The target is an AttH domain-containing protein from Comamonadaceae.

Target sequence: MTPRRHAIQTAAFLLAGLSPWAPALAATEGAFYPPAKPRRLVFPRDYGAHPEYRTEWWYLTGWLGQGPSAIGFQLTFFRSRTQHAMDNPSRLAPQQLLFAHAALAVAKQDVFLHANRAGRLSGTSLRAETADTNVQFEDWHLRRVQRAAAEVYEGRFAGEGFSMSFQASTQRPVILRGQDGLSQKGPQADQASYYYSRAPLRLNARVQLGQQTQVLEGQAWLDHEWSSQLLMPGAVGWDWLGINLLDGGTLMAFQIRNNKSEPLHAHVDARDRDGLPAKGWHGLRWQPRGSWRSKSLIEYPIPMDLVVGGQRFSLVPLMLAQEVDARASTGGFYWEGAVSLMQGERLLGHGYLELTGYGAPLRL

Starting minibinder: MEKKYYIVKFDFEFGGEQYMDLTEGDFLNKEEALEFHLEQIKDLSGIPFFKLLMGFSPEEIRKRAEIIEVN

Nothing here is measured: the structures and all effects on binding are computed predictions.

## Positions 15 and 17

Swapping the binder's Gly15 to Asn and Glu17 to Gln gives a variant that ranks far better and becomes the parent. Loop residue Gly15 only grazed target Asp325, whereas Asn hydrogen-bonds to it. On strand 2, Gln17 stays against target His114 but trades a hydrogen bond there for one to the Asp325 backbone. Neutral amides plausibly suit this acidic neighbor, though neither swap can take sole credit.

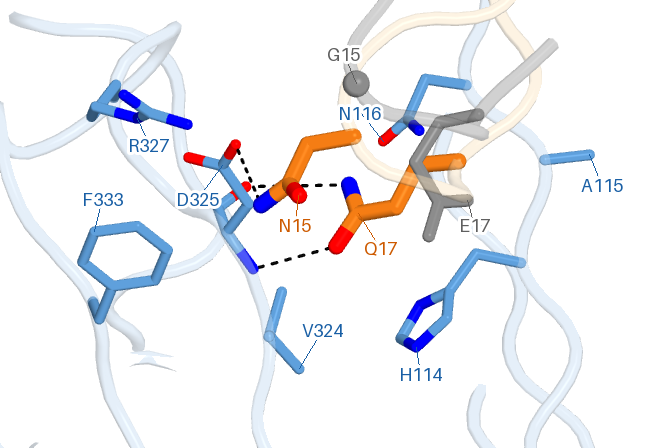
Gly15 to Asn and Glu17 to Gln near target His114 and Asp325, with old side chains gray, new ones orange and target residues blue. Dashes in these pictures mark polar contacts in a single prediction; only those that persist from model to model count as bonds in the text.

## Positions 27 and 49

With Phe27 to Asp and Phe49 to Asp, the design ranks far worse. Phe27, on strand 2, lay against target Arg91, and Phe49, on helix 2, against target Phe99, Arg117 and Ala118. The variant cannot be placed reliably, probably because small carboxylates cannot replace aromatic packing.

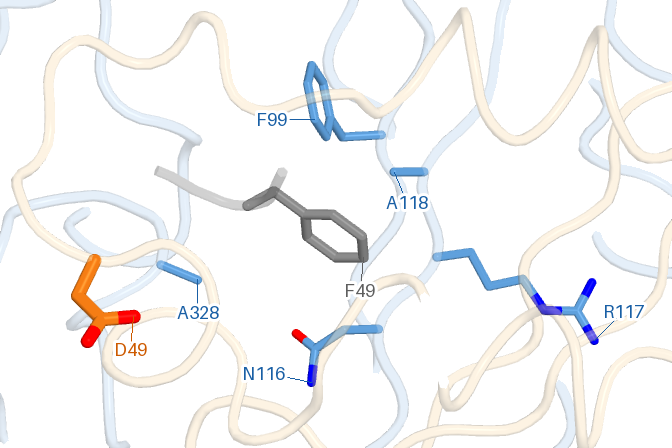
Phe49 to Asp near target Phe99, Arg117 and Ala118, with the variant overlaid on the parent's pose.

## Positions 17 and 27

Gln17 to Phe with Phe27 to Ile ranks far worse. Phe17 still touches target His114 and Asp325, but its ring cannot make the hydrogen bond to the Asp325 backbone. The shorter Ile27 scarcely reaches target Arg91. Either loss could be responsible.

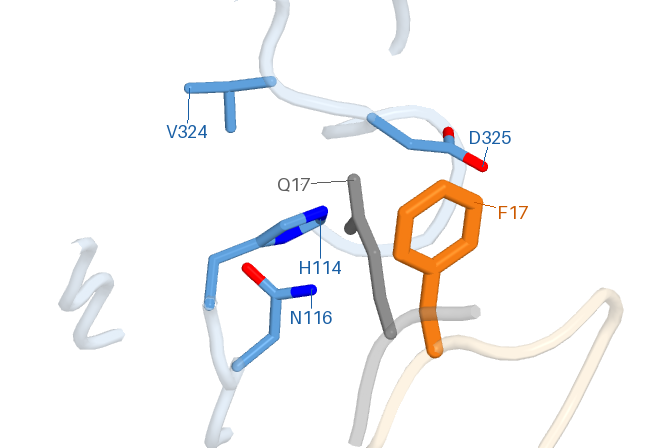
Gln17 to Phe beside target His114 and Asp325.

## Positions 17 and 71

Combining Gln17 to Glu with Asn71 to Asp leaves the variant ranking far worse. Glu17 hydrogen-bonds to target His114, loses the bond to the target's Asp325 backbone and puts a negative charge beside that aspartate. Residue 71, the binder's C-terminus, makes no lasting contact in either form, so suspicion falls on position 17.

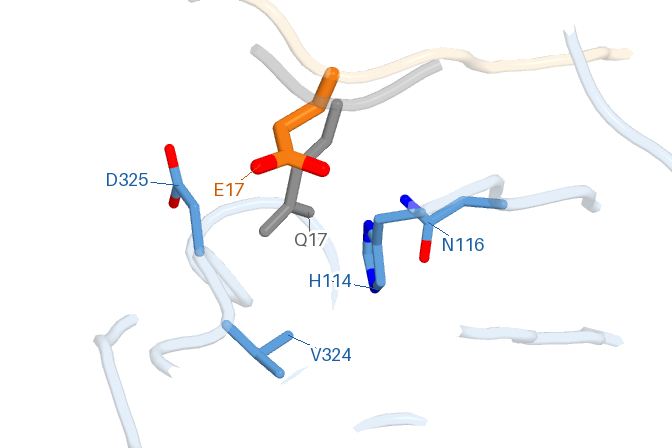
Gln17 to Glu near target His114, Asn116 and Asp325.

## Position 50

Phe50 to Val, on its own, ranks far worse. From helix 2 the ring rested on target Phe99, Ala118 and Arg120, and without it no dependable pose emerges. Valine is hydrophobic too, so this patch seems to need the ring's size and reach as well.

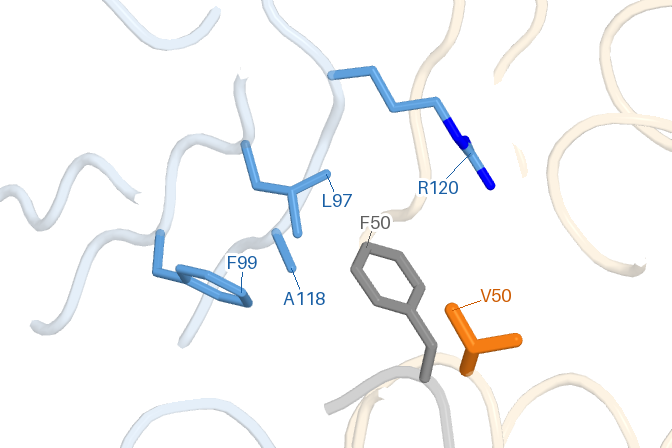
Phe50 to Val among target Leu97, Phe99, Ala118 and Arg120.

## Positions 13 and 55

The variant carrying Glu13 to Ile and Gly55 to Gln ranks better and is the new parent. Neither position, on strand 1 and in a loop respectively, touches the target consistently before or after. Binder Met20 gains packing on target Phe137, but the contacts do not really explain the improvement. Isoleucine's preference for strands might help the binder's own fold.

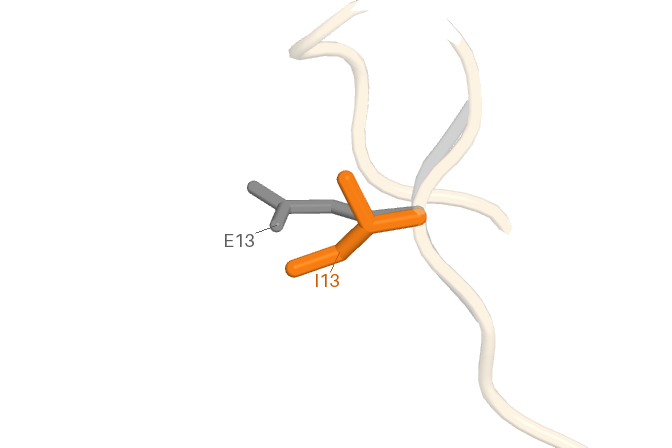
Glu13 to Ile, with no target residue near enough to draw.

## Position 71

Asn71 to Asp alone ranks about level with the parent, and is not kept. The terminus still has no stable contact with the target. That points to Glu17 as the main liability when these swaps came together.

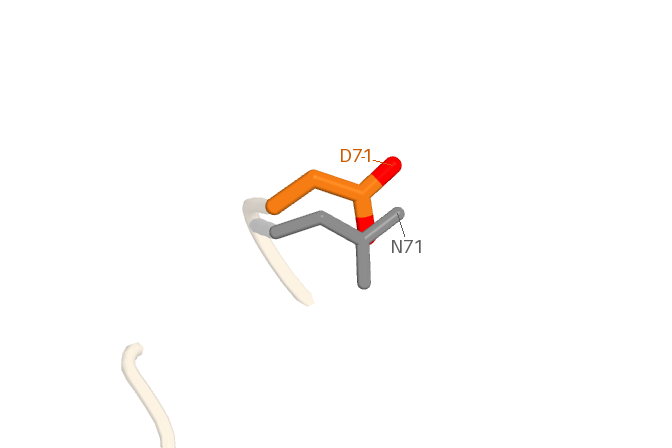
Asn71 to Asp, with no target residue within drawing range.

## Positions 18 and 20

Gln18 to Pro together with Met20 to Glu ranks far worse. Both sit on strand 2, whose backbone bonds to target Asn116 and Ala118 survive. Pro18, however, gives up glutamine's contacts with target Ala115, Gly159 and Glu160. Glu20 forms a salt bridge with target Arg117, but loses methionine's packing on target Phe137 and lies near the like charge of Glu138. The salt bridge apparently cannot repay the combined losses.

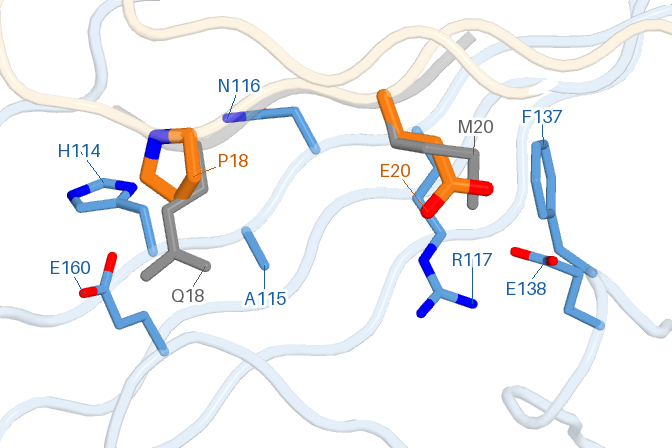
Gln18 to Pro and Met20 to Glu near target Asn116, Arg117, Phe137, Glu138 and Glu160.

## Position 21

Swapping Asp21 to Leu ranks better, and this variant takes over as parent. The aspartate, on strand 2, made a salt bridge with target Arg120; leucine packs against target Ala118 instead. Along the same strand, binder Gln18 adds a backbone bond with target His114, although binder Leu22 and Thr23 let go of Arg120. Nonpolar packing seems worth more here than the ion pair.

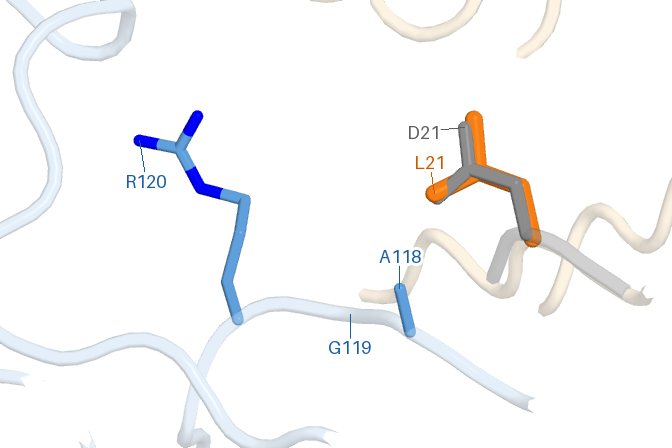
Asp21 to Leu beside target Ala118, Gly119 and Arg120.

## Position 47

Ile47 to Val leaves the ranking essentially unchanged, so the parent stays. This loop isoleucine only brushed target Leu97 and Phe99, while valine settles against Phe99. Either branched side chain appears adequate.

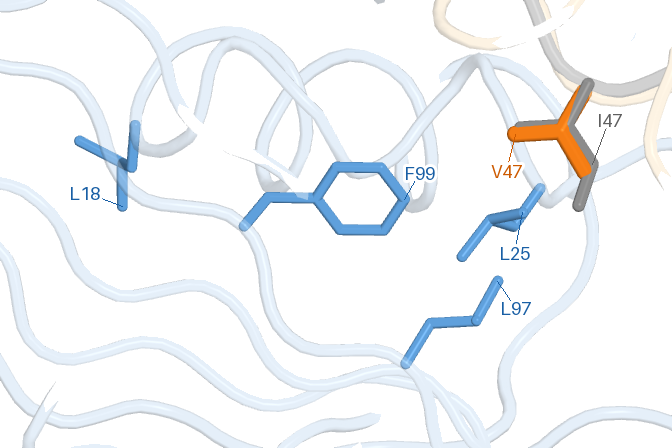
Ile47 to Val near target Leu97 and Phe99.

## Positions 15 and 63

Taking Asn15 to Gly and Lys63 to Glu makes the design rank far worse. Glycine has no side chain to hydrogen-bond to target Asp325, and the variant finds no convincing pose. Lys63, on helix 3, had no regular target contact, so losing Asn15 is the likelier cause, though the charge reversal could contribute.

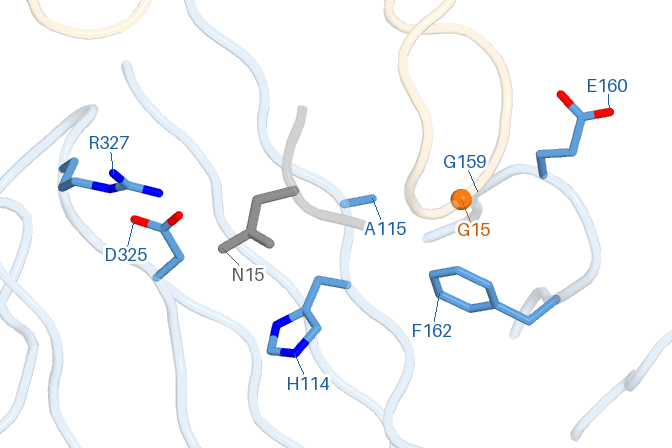
Asn15 to Gly near target Asp325 and Arg327, with the variant superposed on the parent's pose.

## Positions 17 and 49

Paired, Gln17 to Glu and Phe49 to Glu rank far worse. The binder shifts on the target. Residue 49 loses its packing on target Phe99 and Asn116 through Ala118, and its backbone bond with Ala328, touching target Gly331 instead. Glu17 keeps its neighbors but again brings charge to target Asp325. An acid looks a poor substitute for the ring, though the swaps' effects are entangled.

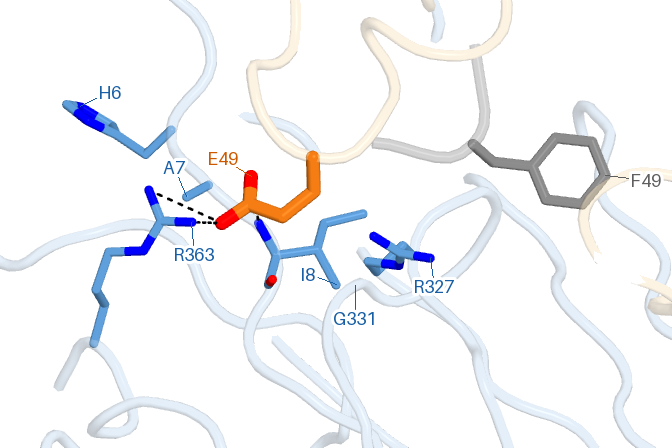
Phe49 to Glu near target Arg327 and Gly331, with the parent laid onto the new pose.

## Positions 18 and 40

Gln18 to Tyr plus Gln40 to Phe ranks worse. Tyr18 keeps its backbone bonds to target Asn116 but loses target His114, Gly159 and Glu160. On helix 1, Phe40 exchanges a hydrogen bond to target Arg120 for packing on it and on target Pro94 and Leu97. The added aromatic surface does not seem to make up for the lost polar contacts.

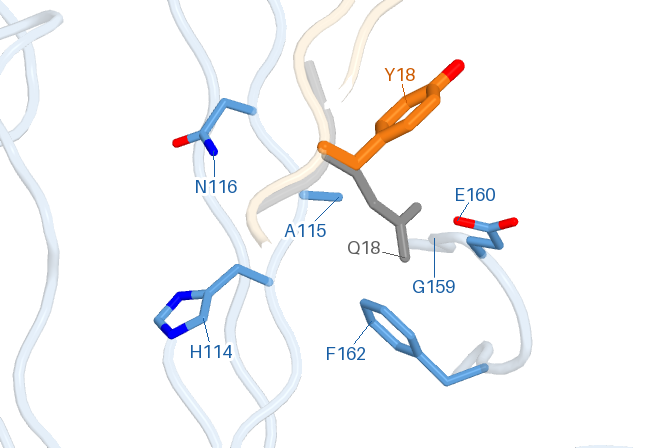
Gln18 to Tyr near target His114, Asn116, Gly159 and Glu160.

## Position 17

By itself, Gln17 to Glu ranks worse. Glutamate keeps the bond to the target's Asp325 backbone and even adds hydrogen bonds to target His114 and Asn116, while binder Gln18 loses its backbone bond with His114. The two side chains are nearly the same shape, so repulsion from Asp325 is a reasonable explanation. This also suggests that Gln17 contributed to the first variant's gain.

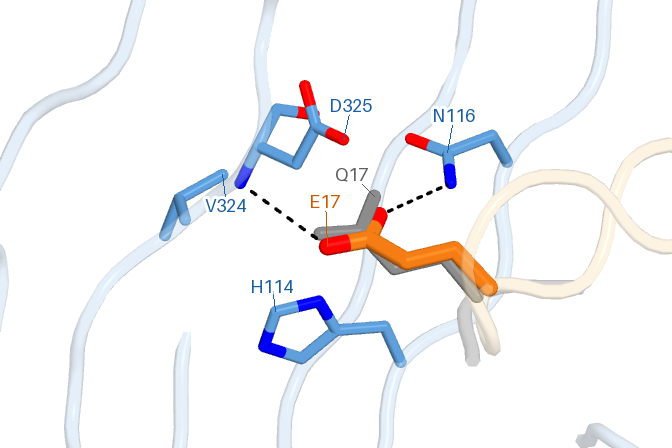
Gln17 to Glu among target His114, Asn116, Val324 and Asp325.

## Positions 17 and 19

A variant with Gln17 to Asn and Tyr19 to Gln ranks worse. Asn17, a carbon shorter, hydrogen-bonds to target His114 but no longer reaches Asp325. On the same strand, Gln19 adds a hydrogen bond to target Asn116, where tyrosine only packed, while binder Gln18 loses some backbone bonding. A neutral amide at 17 may also need length, though Gln19 could share the blame.

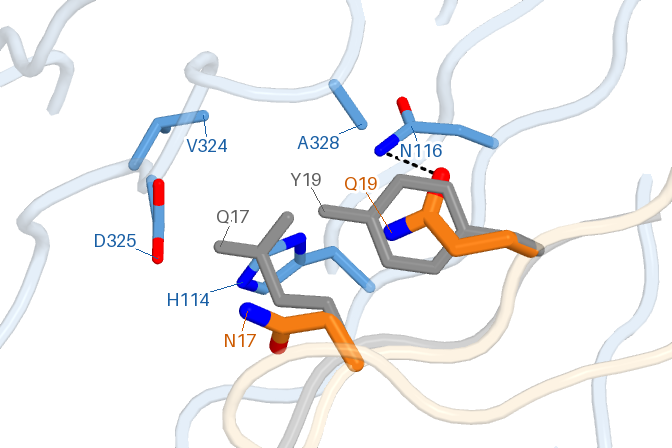
Gln17 to Asn and Tyr19 to Gln near target His114, Asn116 and Asp325.

## Position 9

Trimming Lys9 to Ala ranks worse. From strand 1, the lysine lay against target Glu138 and formed a salt bridge with it; alanine does neither. Binder Met20 also slips off neighboring target Phe137. This ion pair, unlike the one at position 21, appears worth keeping.

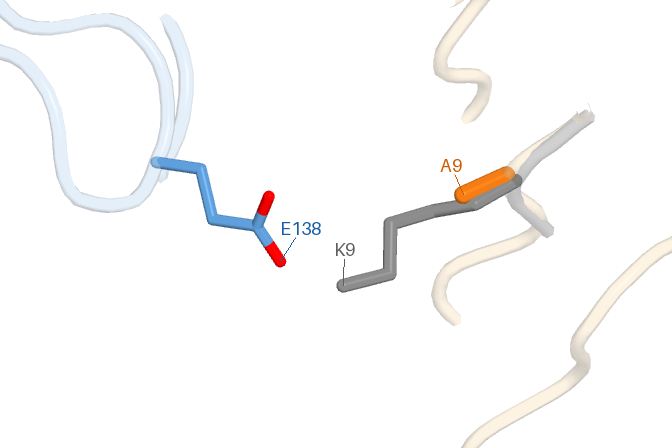
Lys9 to Ala opposite target Glu138.

## What the target wants

The best design is the last parent, which ranks far better than the start and has a confidently predicted interface. It carries Glu13 to Ile, Gly15 to Asn, Glu17 to Gln, Asp21 to Leu and Gly55 to Gln.

Final sequence: MEKKYYIVKFDFIFNGQQYMLLTEGDFLNKEEALEFHLEQIKDLSGIPFFKLLMQFSPEEIRKRAEIIEVN

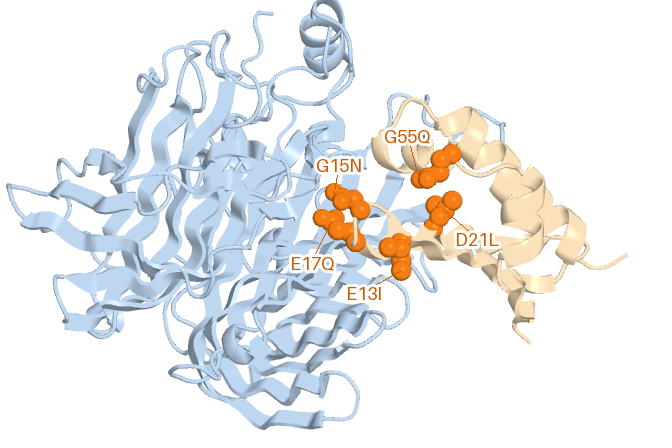
The final complex, with the target pale blue, the binder pale orange and the changed side chains as orange spheres.

The predictions favor a binder whose strand 2 pairs, through residues 18, 20 and 22, with the target strand from His114 to Ala118. Near target Asp325 they favor neutral amides, Asn15 and Gln17, with glutamine long enough to reach that residue's backbone. Further along, they prefer leucine at 21 against target Ala118, and lysine at 9 opposite target Glu138.

Helix 2 appears to need large aromatic side chains by target Phe99 and Ala118, most clearly Phe50 and probably Phe49. Gln18 toward target Glu160, Met20 on target Phe137 and Phe27 on target Arg91 also look worth keeping, although they were only changed in pairs. Binder positions 47 and 71 tolerate conservative swaps, and the benefit from 13 and 55 remains unexplained.

The predictions argue against an acid at 17, a small side chain at 9 or 50 and, less directly, acids in place of the packing residues at 20, 27 and 49. An extra hydrogen bond or salt bridge is no guarantee of a better rank, especially if it costs packing or brings like charges together.